Q: The target is a phosphopantetheine-binding protein from Actinomycetes, with this sequence: MALEQDDQLRALWREVLGPDADPAAGFINSGGDSFKAVLLATRVFETTGRDLDYLDVLEADGLDALRALVARTAPRG

The starting nanobody, numbered sequentially along its chain, is: DVQLQASGGGSVQAGGSLRLSCVASQNIFRNAVMGWYRQVPGSQRERVALIDDRRTDYAGSVEGRFTISRDNAKNSIYLQMNNLKPEDSAVYYCRATLDGSYWGQGTQVTVSS

Structure prediction before any mutation:
């Protein structure tokens, strides 16, 4: 469950930011913008049920930051 | 104080077409990421399409059949839905994301087999 979710988040990061996106680089530094942040937040919600604030996604300092956002966001019913 | 107004829903037979419209206030429309979402009762809302001033994105289930577009003079986005399937039946919502999220009232789309 946790390992499968982590694999899903890595795949979504690359889907939105591109296959060559550096998971250690920040979302904005990887070419993220408001459109991509809304898209990624939506995709995370569709796959995990966790409704992230897109502004938190925009400010994420890498894939590990996204994982932490997901871990601390309760699923919505 | 309605900031988003969606319209154009209705009933059609499978294979038919509908066009949804969403009018936003100018201060929201200008810089927002706009989109269409849909919801079947008992399920979570799902993304249908997103648009900003330069880009579009579609859910895989609607790509090739639905087209999102915008008319800046009318502060409006549209969803042209072609080759409709019963699985497309849902309440459709427009959304604007700027400094927060704004949702329109839903419009029902019903596709009979």
């Amino acid at each position: 469950m946790a390992l499968e979710q982590d694999d899903q988040l890595r795949a979504l990061w690359r889907e939105v930011l591109g296959p060559d996106a550096d998971p250690a680089a920040g979302f904005i530094n990887s070419g993220g913008d408001s459109f991509k942040a809304v898209l990624l937040a939506t995709r995370v919600f569709e796959t995990t049920g966790r409704d992230l604030d897109y502004l938190d996604v925009l400010e994420a300092d890498g894939l590990d930051a996204l994982r932490a956002l997901v871990a601390r966001t309760a699923p919505r019913g | 104080d309605v900031q988003l107004q969606a319209s154009g829903g209705g009933s059609v037979q499978a294979g038919g077409s509908l066009r949804l419209s969403c009018v936003a206030s100018q201060n929201i429309f200008r810089n927002a990421v706009m989109g269409w979402y849909r919801q079947v009762p008992g399920s979570q809302r799902e993304r249908v399409a997103l648009i900003d001033d330069r880009r579009t994105d579609y859910a895989g289930s609607v790509e090739g059949r639905f087209t999102i577009s915008r008319d800046n003079a009318k502060n409006s986005i549209y969803l042209q839905m072609n080759n409709l399937k019963p699985e497309d039946s849902a309440v459709y919502y427009c959304r604007a994301t700027l400094d927060g999220s704004y949702w329109g009232q839903g419009t029902q789309v019903t596709v009979s087999s």

A: All structures and binding outcomes here are computed predictions, not experimental measurements.

Q: The first trial puts D52→F and L98→A into the binder. What outcome for binding would you anticipate?

A: A predicted decline. In the starting binder, D52 in CDR2 rests against target F35, and L98 in CDR3 makes a backbone hydrogen bond to target Y54. The variant cannot be placed reliably on the target, so the effects of the added ring and the shortened leucine stay unclear. The starting design remains the current lead.

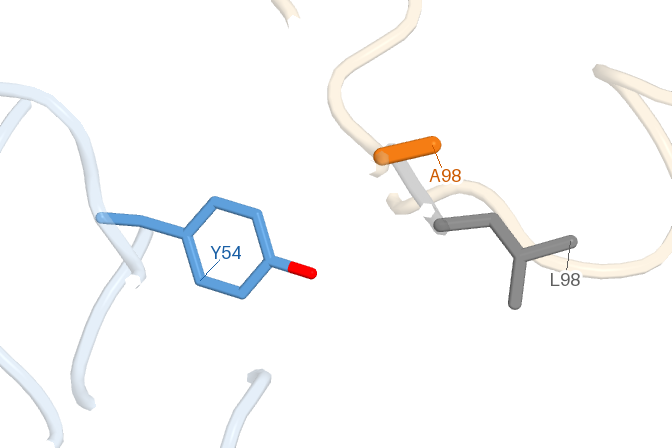
Binder L98→A beside target Y54, with the old side chain gray, the new one orange and target residues blue. Here and below, any dashes link polar atoms that lie close in one sampled model; the text goes by what most predictions agree on, which may be fewer bonds.

Q: Do V33→T and R95→L make it a better or a worse binder?

A: A worse one, as modelled, and both are dropped. Binder V33 in CDR1 nestles against target S34, F35 and V38, while R95 in CDR3 only grazes target T42. A hydroxyl may suit that largely nonpolar patch poorly, but there is no dependable model of the new contacts.

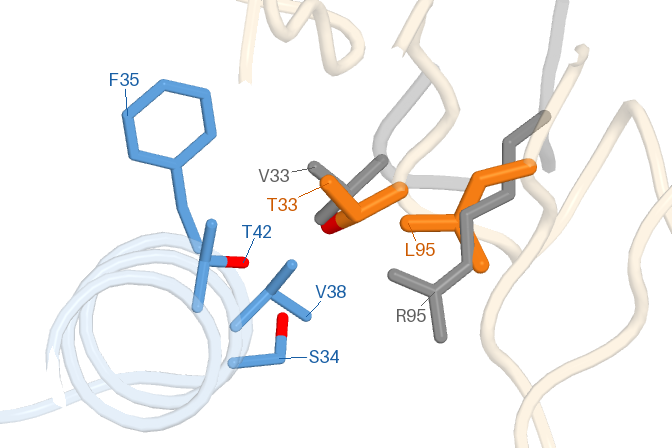
Binder V33→T and R95→L with target S34, F35, V38 and T42.

Q: Hypothetically, would D52→P with T56→I make binding worse or better?

A: Worse, by prediction, so neither stays. Binder D52 leans on target F35, which T56 hardly reaches. Proline restricts the backbone and could distort CDR2, although the variant's placement is too uncertain to show this.

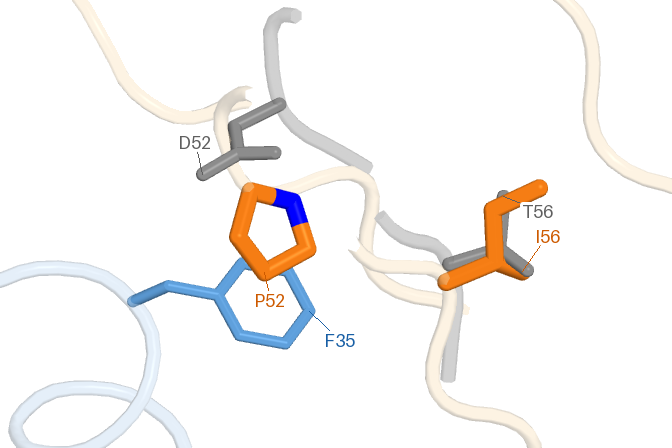
Binder D52→P and T56→I near target F35, overlaid on the earlier design's pose.

Q: What would you expect from D52→W together with D57→E?

A: A decline in computed binding, leaving the current lead unchanged. Both binder aspartates touch target F35, and D57 also meets target L39. No convincing complex emerges. Larger side chains may crowd this spot, but neither mutation is tested alone.

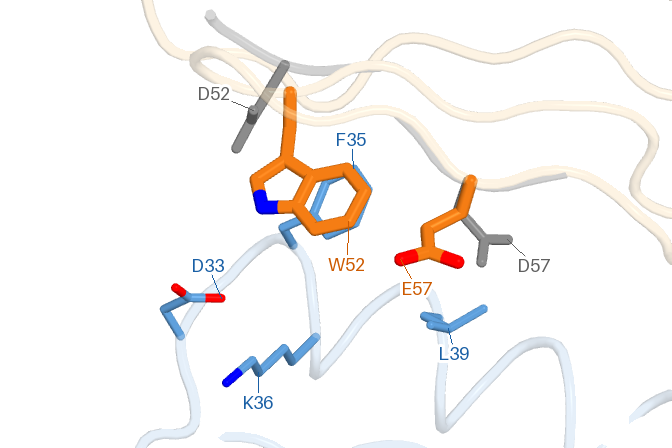
Binder D52→W and D57→E, overlaid on the earlier design's pose, with target D33, F35, K36 and L39.

Q: Is the binder better or worse with R55→F and L98→W?

A: Neither; predicted binding stays comparable, and the pair is not adopted. Binder F55 keeps the arginine's contact with target F35 but gives up its salt bridge to target D33. W98 retains the backbone hydrogen bond to target Y54. Binder V33 also loses touch with target S34, and binder L50 with target V38. The contacts do not explain why these losses cost so little.

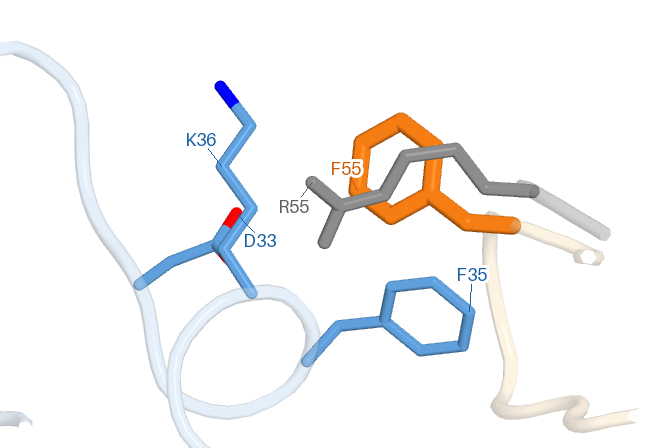
Binder R55→F with target D33, F35 and K36.

Q: Would L50→P and I51→K weaken binding or strengthen it?

A: Weaken it greatly, the prediction says, and both are discarded. Binder L50 lies against a hydrophobic patch on a target helix, made of F35, V38 and L39, while I51 just brushes target F35. The variant has no reliable placement. Proline and a charged lysine plausibly disrupt both that packing and the start of CDR2.

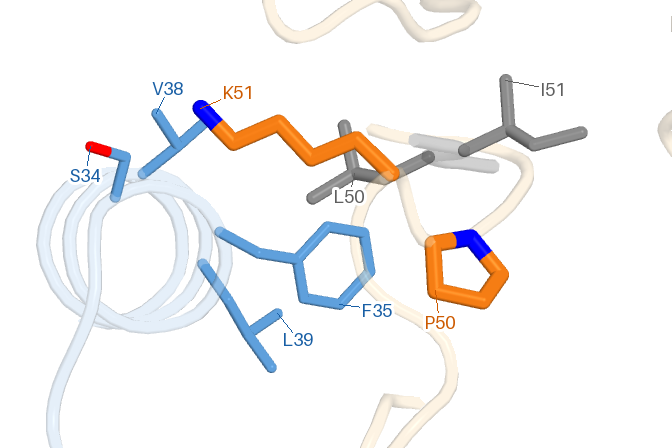
Binder L50→P and I51→K, overlaid on the earlier design's pose, with target S34, F35, V38 and L39.

Q: If you tried V33→W and L98→V, what would you anticipate?

A: A modelled decline, so neither is kept. Tryptophan may be too bulky for the place binder V33 occupies against target S34, F35 and V38. Without a trustworthy complex, the fate of the backbone bond from binder position 98 to target Y54 is unknown.

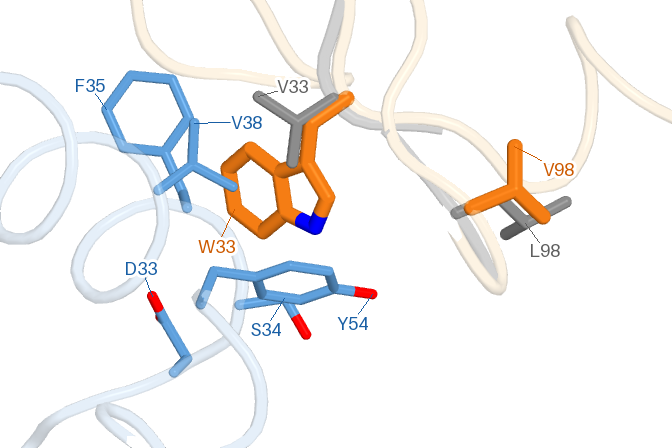
Binder V33→W and L98→V, overlaid on the earlier design's pose, with target D33, S34, F35, V38 and Y54.

Q: How would you assess V33→K with T97→V: a better binder or a worse one?

A: A far worse binder in the prediction, and the starting design stays. Binder T97 sits against target V38 and Y54, and valine removes its hydroxyl. Lysine at binder position 33 would bring a charge next to target F35 and V38, which could be costly, but the new contacts cannot be established.

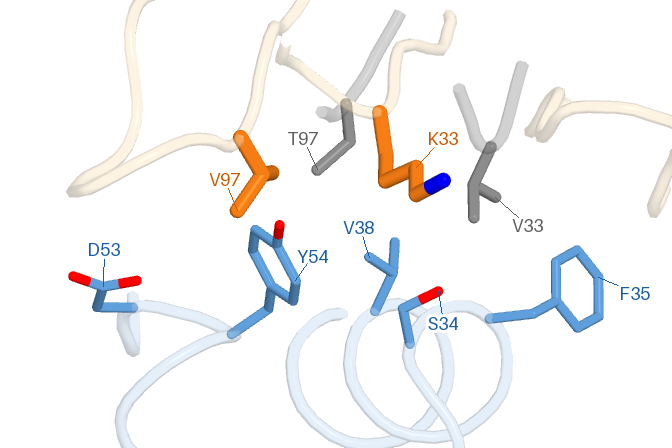
Binder V33→K and T97→V with target S34, F35, V38, D53 and Y54.

Q: Would T56→V and L98→I make binding worse or better?

A: Neither better nor worse, as computed, so they are not carried forward. Binder position 56 still only skims target F35, and I98 preserves the backbone hydrogen bond to target Y54, a kind of bond that needs no particular side chain. Binder Q44 gains a hydrogen bond to the backbone of target R76, without evident benefit.

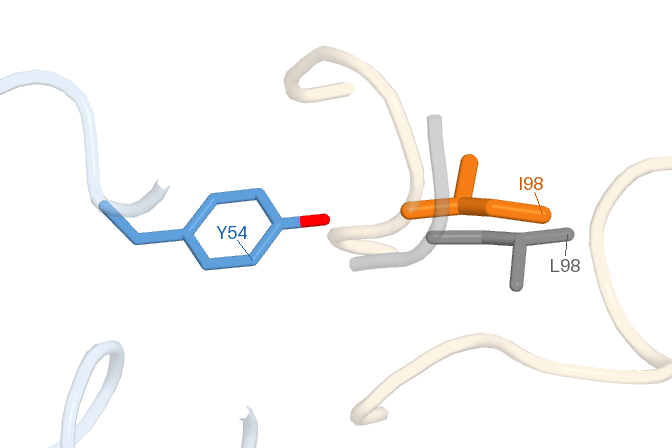
Binder L98→I beside target Y54.

Q: What outcome would you expect from T97→D and D99→G?

A: A large predicted improvement, and this becomes the current lead. Binder D97 lies against target V38 and Y54, as threonine did. Where D99 scarcely reached target Y54, G99 forms a backbone hydrogen bond with it. Glycine's flexibility may let CDR3 settle against the tyrosine, though the two mutations cannot be credited separately.

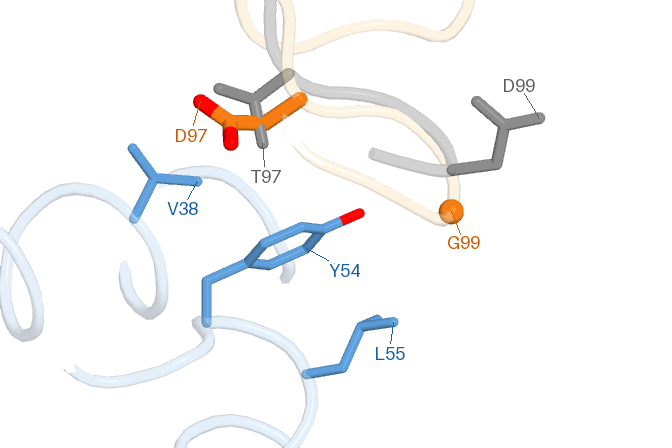
Binder T97→D and D99→G with target V38, Y54 and L55.

Q: Do D52→L and G99→I turn that into a better or a worse binder?

A: A much worse one, by prediction, and both are rejected. Binder L52 still contacts target F35, but I99 loses the backbone bond to target Y54 and is left at its fringe. Binder V33 also parts from target S34. A branched side chain at 99 may prevent the loop shape that glycine allows.

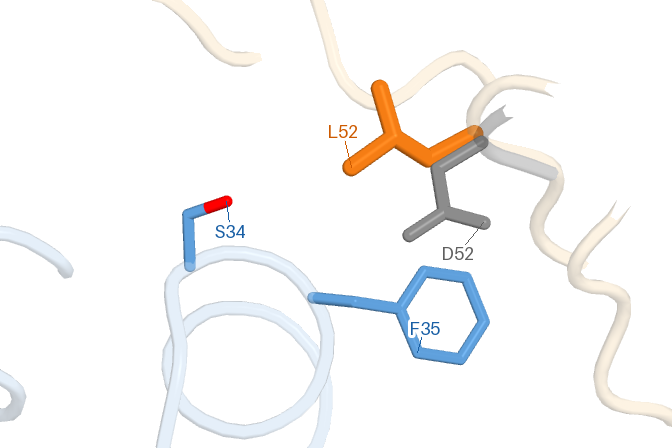
Binder D52→L with target S34 and F35.

Q: Hypothetically, would D97→Y and L98→W make binding worse or better?

A: Better, as modelled, and both join G99 in the current lead. Binder Y97 keeps the contacts with target V38 and Y54, while position 98 only grazes target Y54 before and after. In the binder framework, R47 trades a backbone hydrogen bond to target E46 for a salt bridge with it. The new ring at 97 may offer more packing surface, but the source of the gain is unclear.

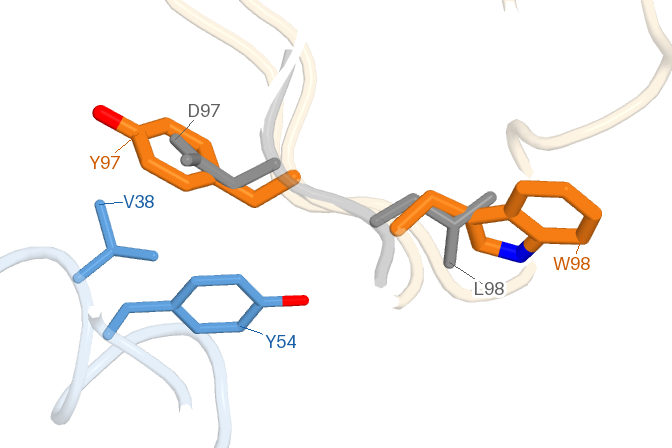
Binder D97→Y and L98→W with target V38 and Y54.

Q: If you tried Y97→V with G99→D, what would you anticipate?

A: A steep decline in predicted binding, so the current lead holds. Binder V97 still meets target V38 and Y54, but D99 loses the bond to Y54 and has no lasting target contact. Backbone hydrogen bonds appear from binder W98 to target Y54 and from binder R47 to target E46, apparently without compensating. This again suggests that glycine at 99 matters.

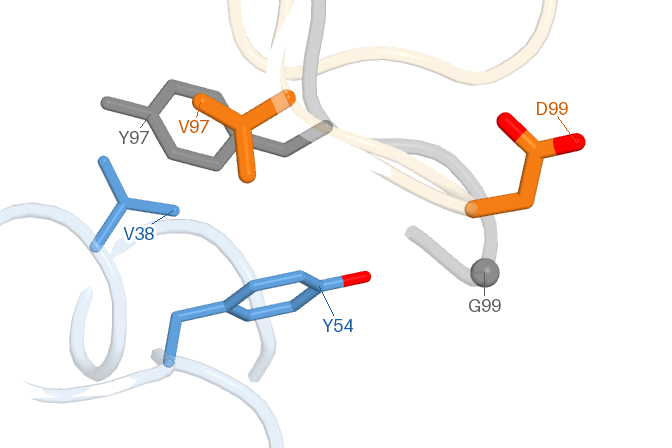
Binder Y97→V and G99→D with target V38 and Y54.

Q: Is the binder better or worse with R55→Q and Y97→L?

A: Neither; it is expected to bind comparably, and the current lead is retained. Binder Q55 replaces the salt bridge to target D33 with hydrogen bonds to target D33 and K36, and still touches F35. Binder L97 covers target V38 and Y54, as tyrosine did. Each replacement seems able to do a similar job.

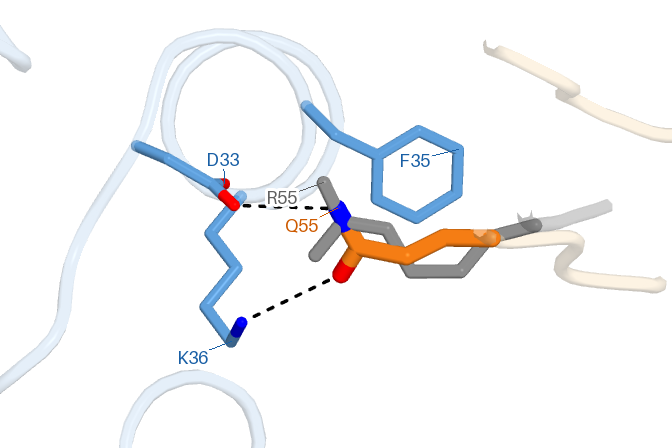
Binder R55→Q with target D33, F35 and K36.

Q: Would L50→M and I51→L weaken binding or strengthen it?

A: Weaken it, according to the prediction, so they are set aside. Binder M50 reaches the same target residues, F35, V38 and L39, and position 51 stays at the edge of target F35. The contacts do not account for the loss, though side-chain shape may matter here as well as hydrophobicity.

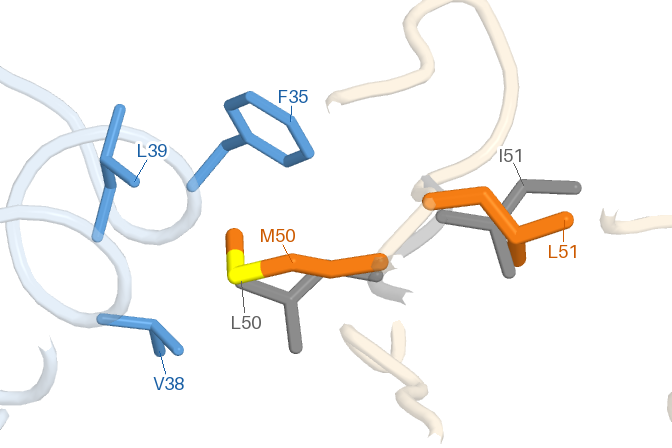
Binder L50→M and I51→L with target F35, V38 and L39.

Q: What would you expect from T56→M and Y97→G?

A: A computed decline, and neither is kept. Binder position 56 remains marginal to target F35. G97 has no side chain to press against target V38 and Y54, and binder G99 loses its bond to Y54, suggesting that a side chain at 97 helps seat the loop. Elsewhere, binder W98 picks up target A41, binder R47 swaps its salt bridge to target E46 for a backbone bond, and binder R45 approaches the like-charged target R76.

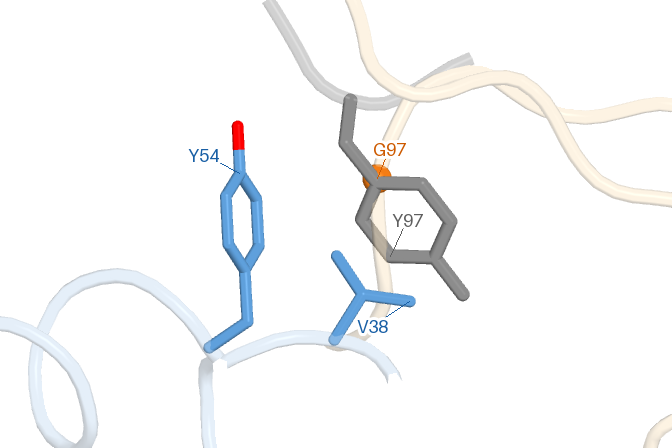
Binder Y97→G with target V38 and Y54.

Q: Do V33→A and G100→A give a better or a worse binder?

A: A far worse one, as predicted, leaving the current lead in place. Binder A33 no longer holds valine's contacts with target S34, F35 and V38, while position 100 only brushes target Y54 either way. The lost packing is the more visible explanation, but an effect of alanine on CDR3 shape cannot be excluded.

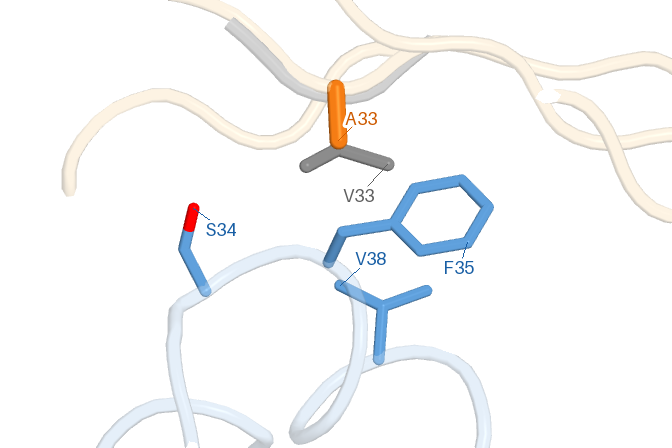
Binder V33→A with target S34, F35 and V38.

Q: Would Y97→D with G100→R make binding worse or better?

A: Better, in the prediction, and both enter the current lead. Binder D97 maintains contact with target V38 and Y54, and R100 makes only glancing contact with Y54. The gains lie in the framework: binder R45 now rests on target F45 and forms a salt bridge with target D51, and binder R47 regains its backbone bond to target E46. The effect may be indirect, and neither mutation is isolated.

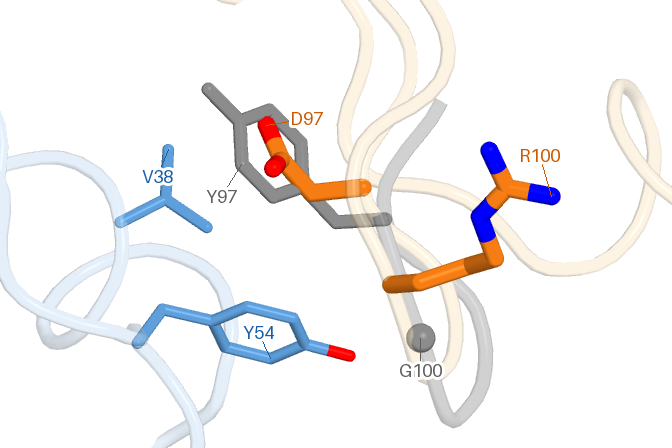
Binder Y97→D and G100→R with target V38 and Y54.

Q: Which design is the best overall?

A: That one, carrying T97→D, L98→W, D99→G and G100→R relative to the start. It is predicted to bind far better than the starting nanobody, and its interface is modelled with confidence. Its sequence is: DVQLQASGGGSVQAGGSLRLSCVASQNIFRNAVMGWYRQVPGSQRERVALIDDRRTDYAGSVEGRFTISRDNAKNSIYLQMNNLKPEDSAVYYCRADWGRSYWGQGTQVTVSS

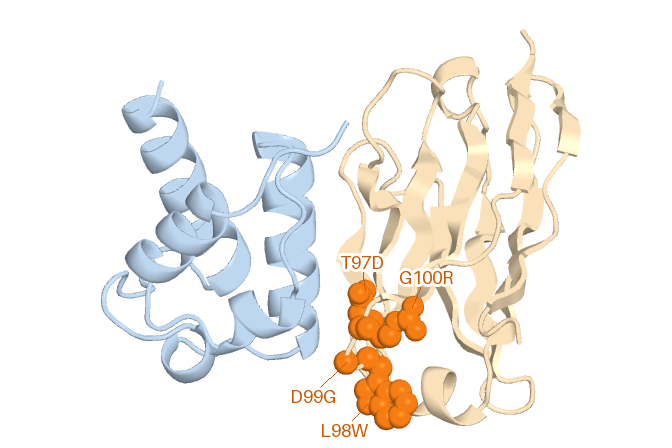
The whole final complex, with the target pale blue, the binder pale orange and side chains that differ from the start as orange spheres.

Q: What does this target want from a binder?

A: The predictions favor close nonpolar packing on target F35, V38 and L39, supplied by binder V33 and L50 and flanked by D52 and D57. Binder R55 pairs with target D33, though that salt bridge appears dispensable. Framework residues Q44, R45 and R47 extend the interface across target T42, F45, E46 and D51.

Around target Y54, they favor glycine at binder position 99, with its backbone hydrogen bond, and a side chain at 97 that also reaches target V38. Aspartate, tyrosine and leucine all appear workable there. Binder position 98 accommodates several large hydrophobic residues, and arginine at 100 belongs to the best combination without a clear direct role.

Because the mutations come in pairs, single-position lessons remain inferences. With that caution, the predictions argue against resizing binder V33 or making it polar, disturbing L50 and I51, placing hydrophobic residues or proline at 52, removing the side chain at 97, and replacing G99.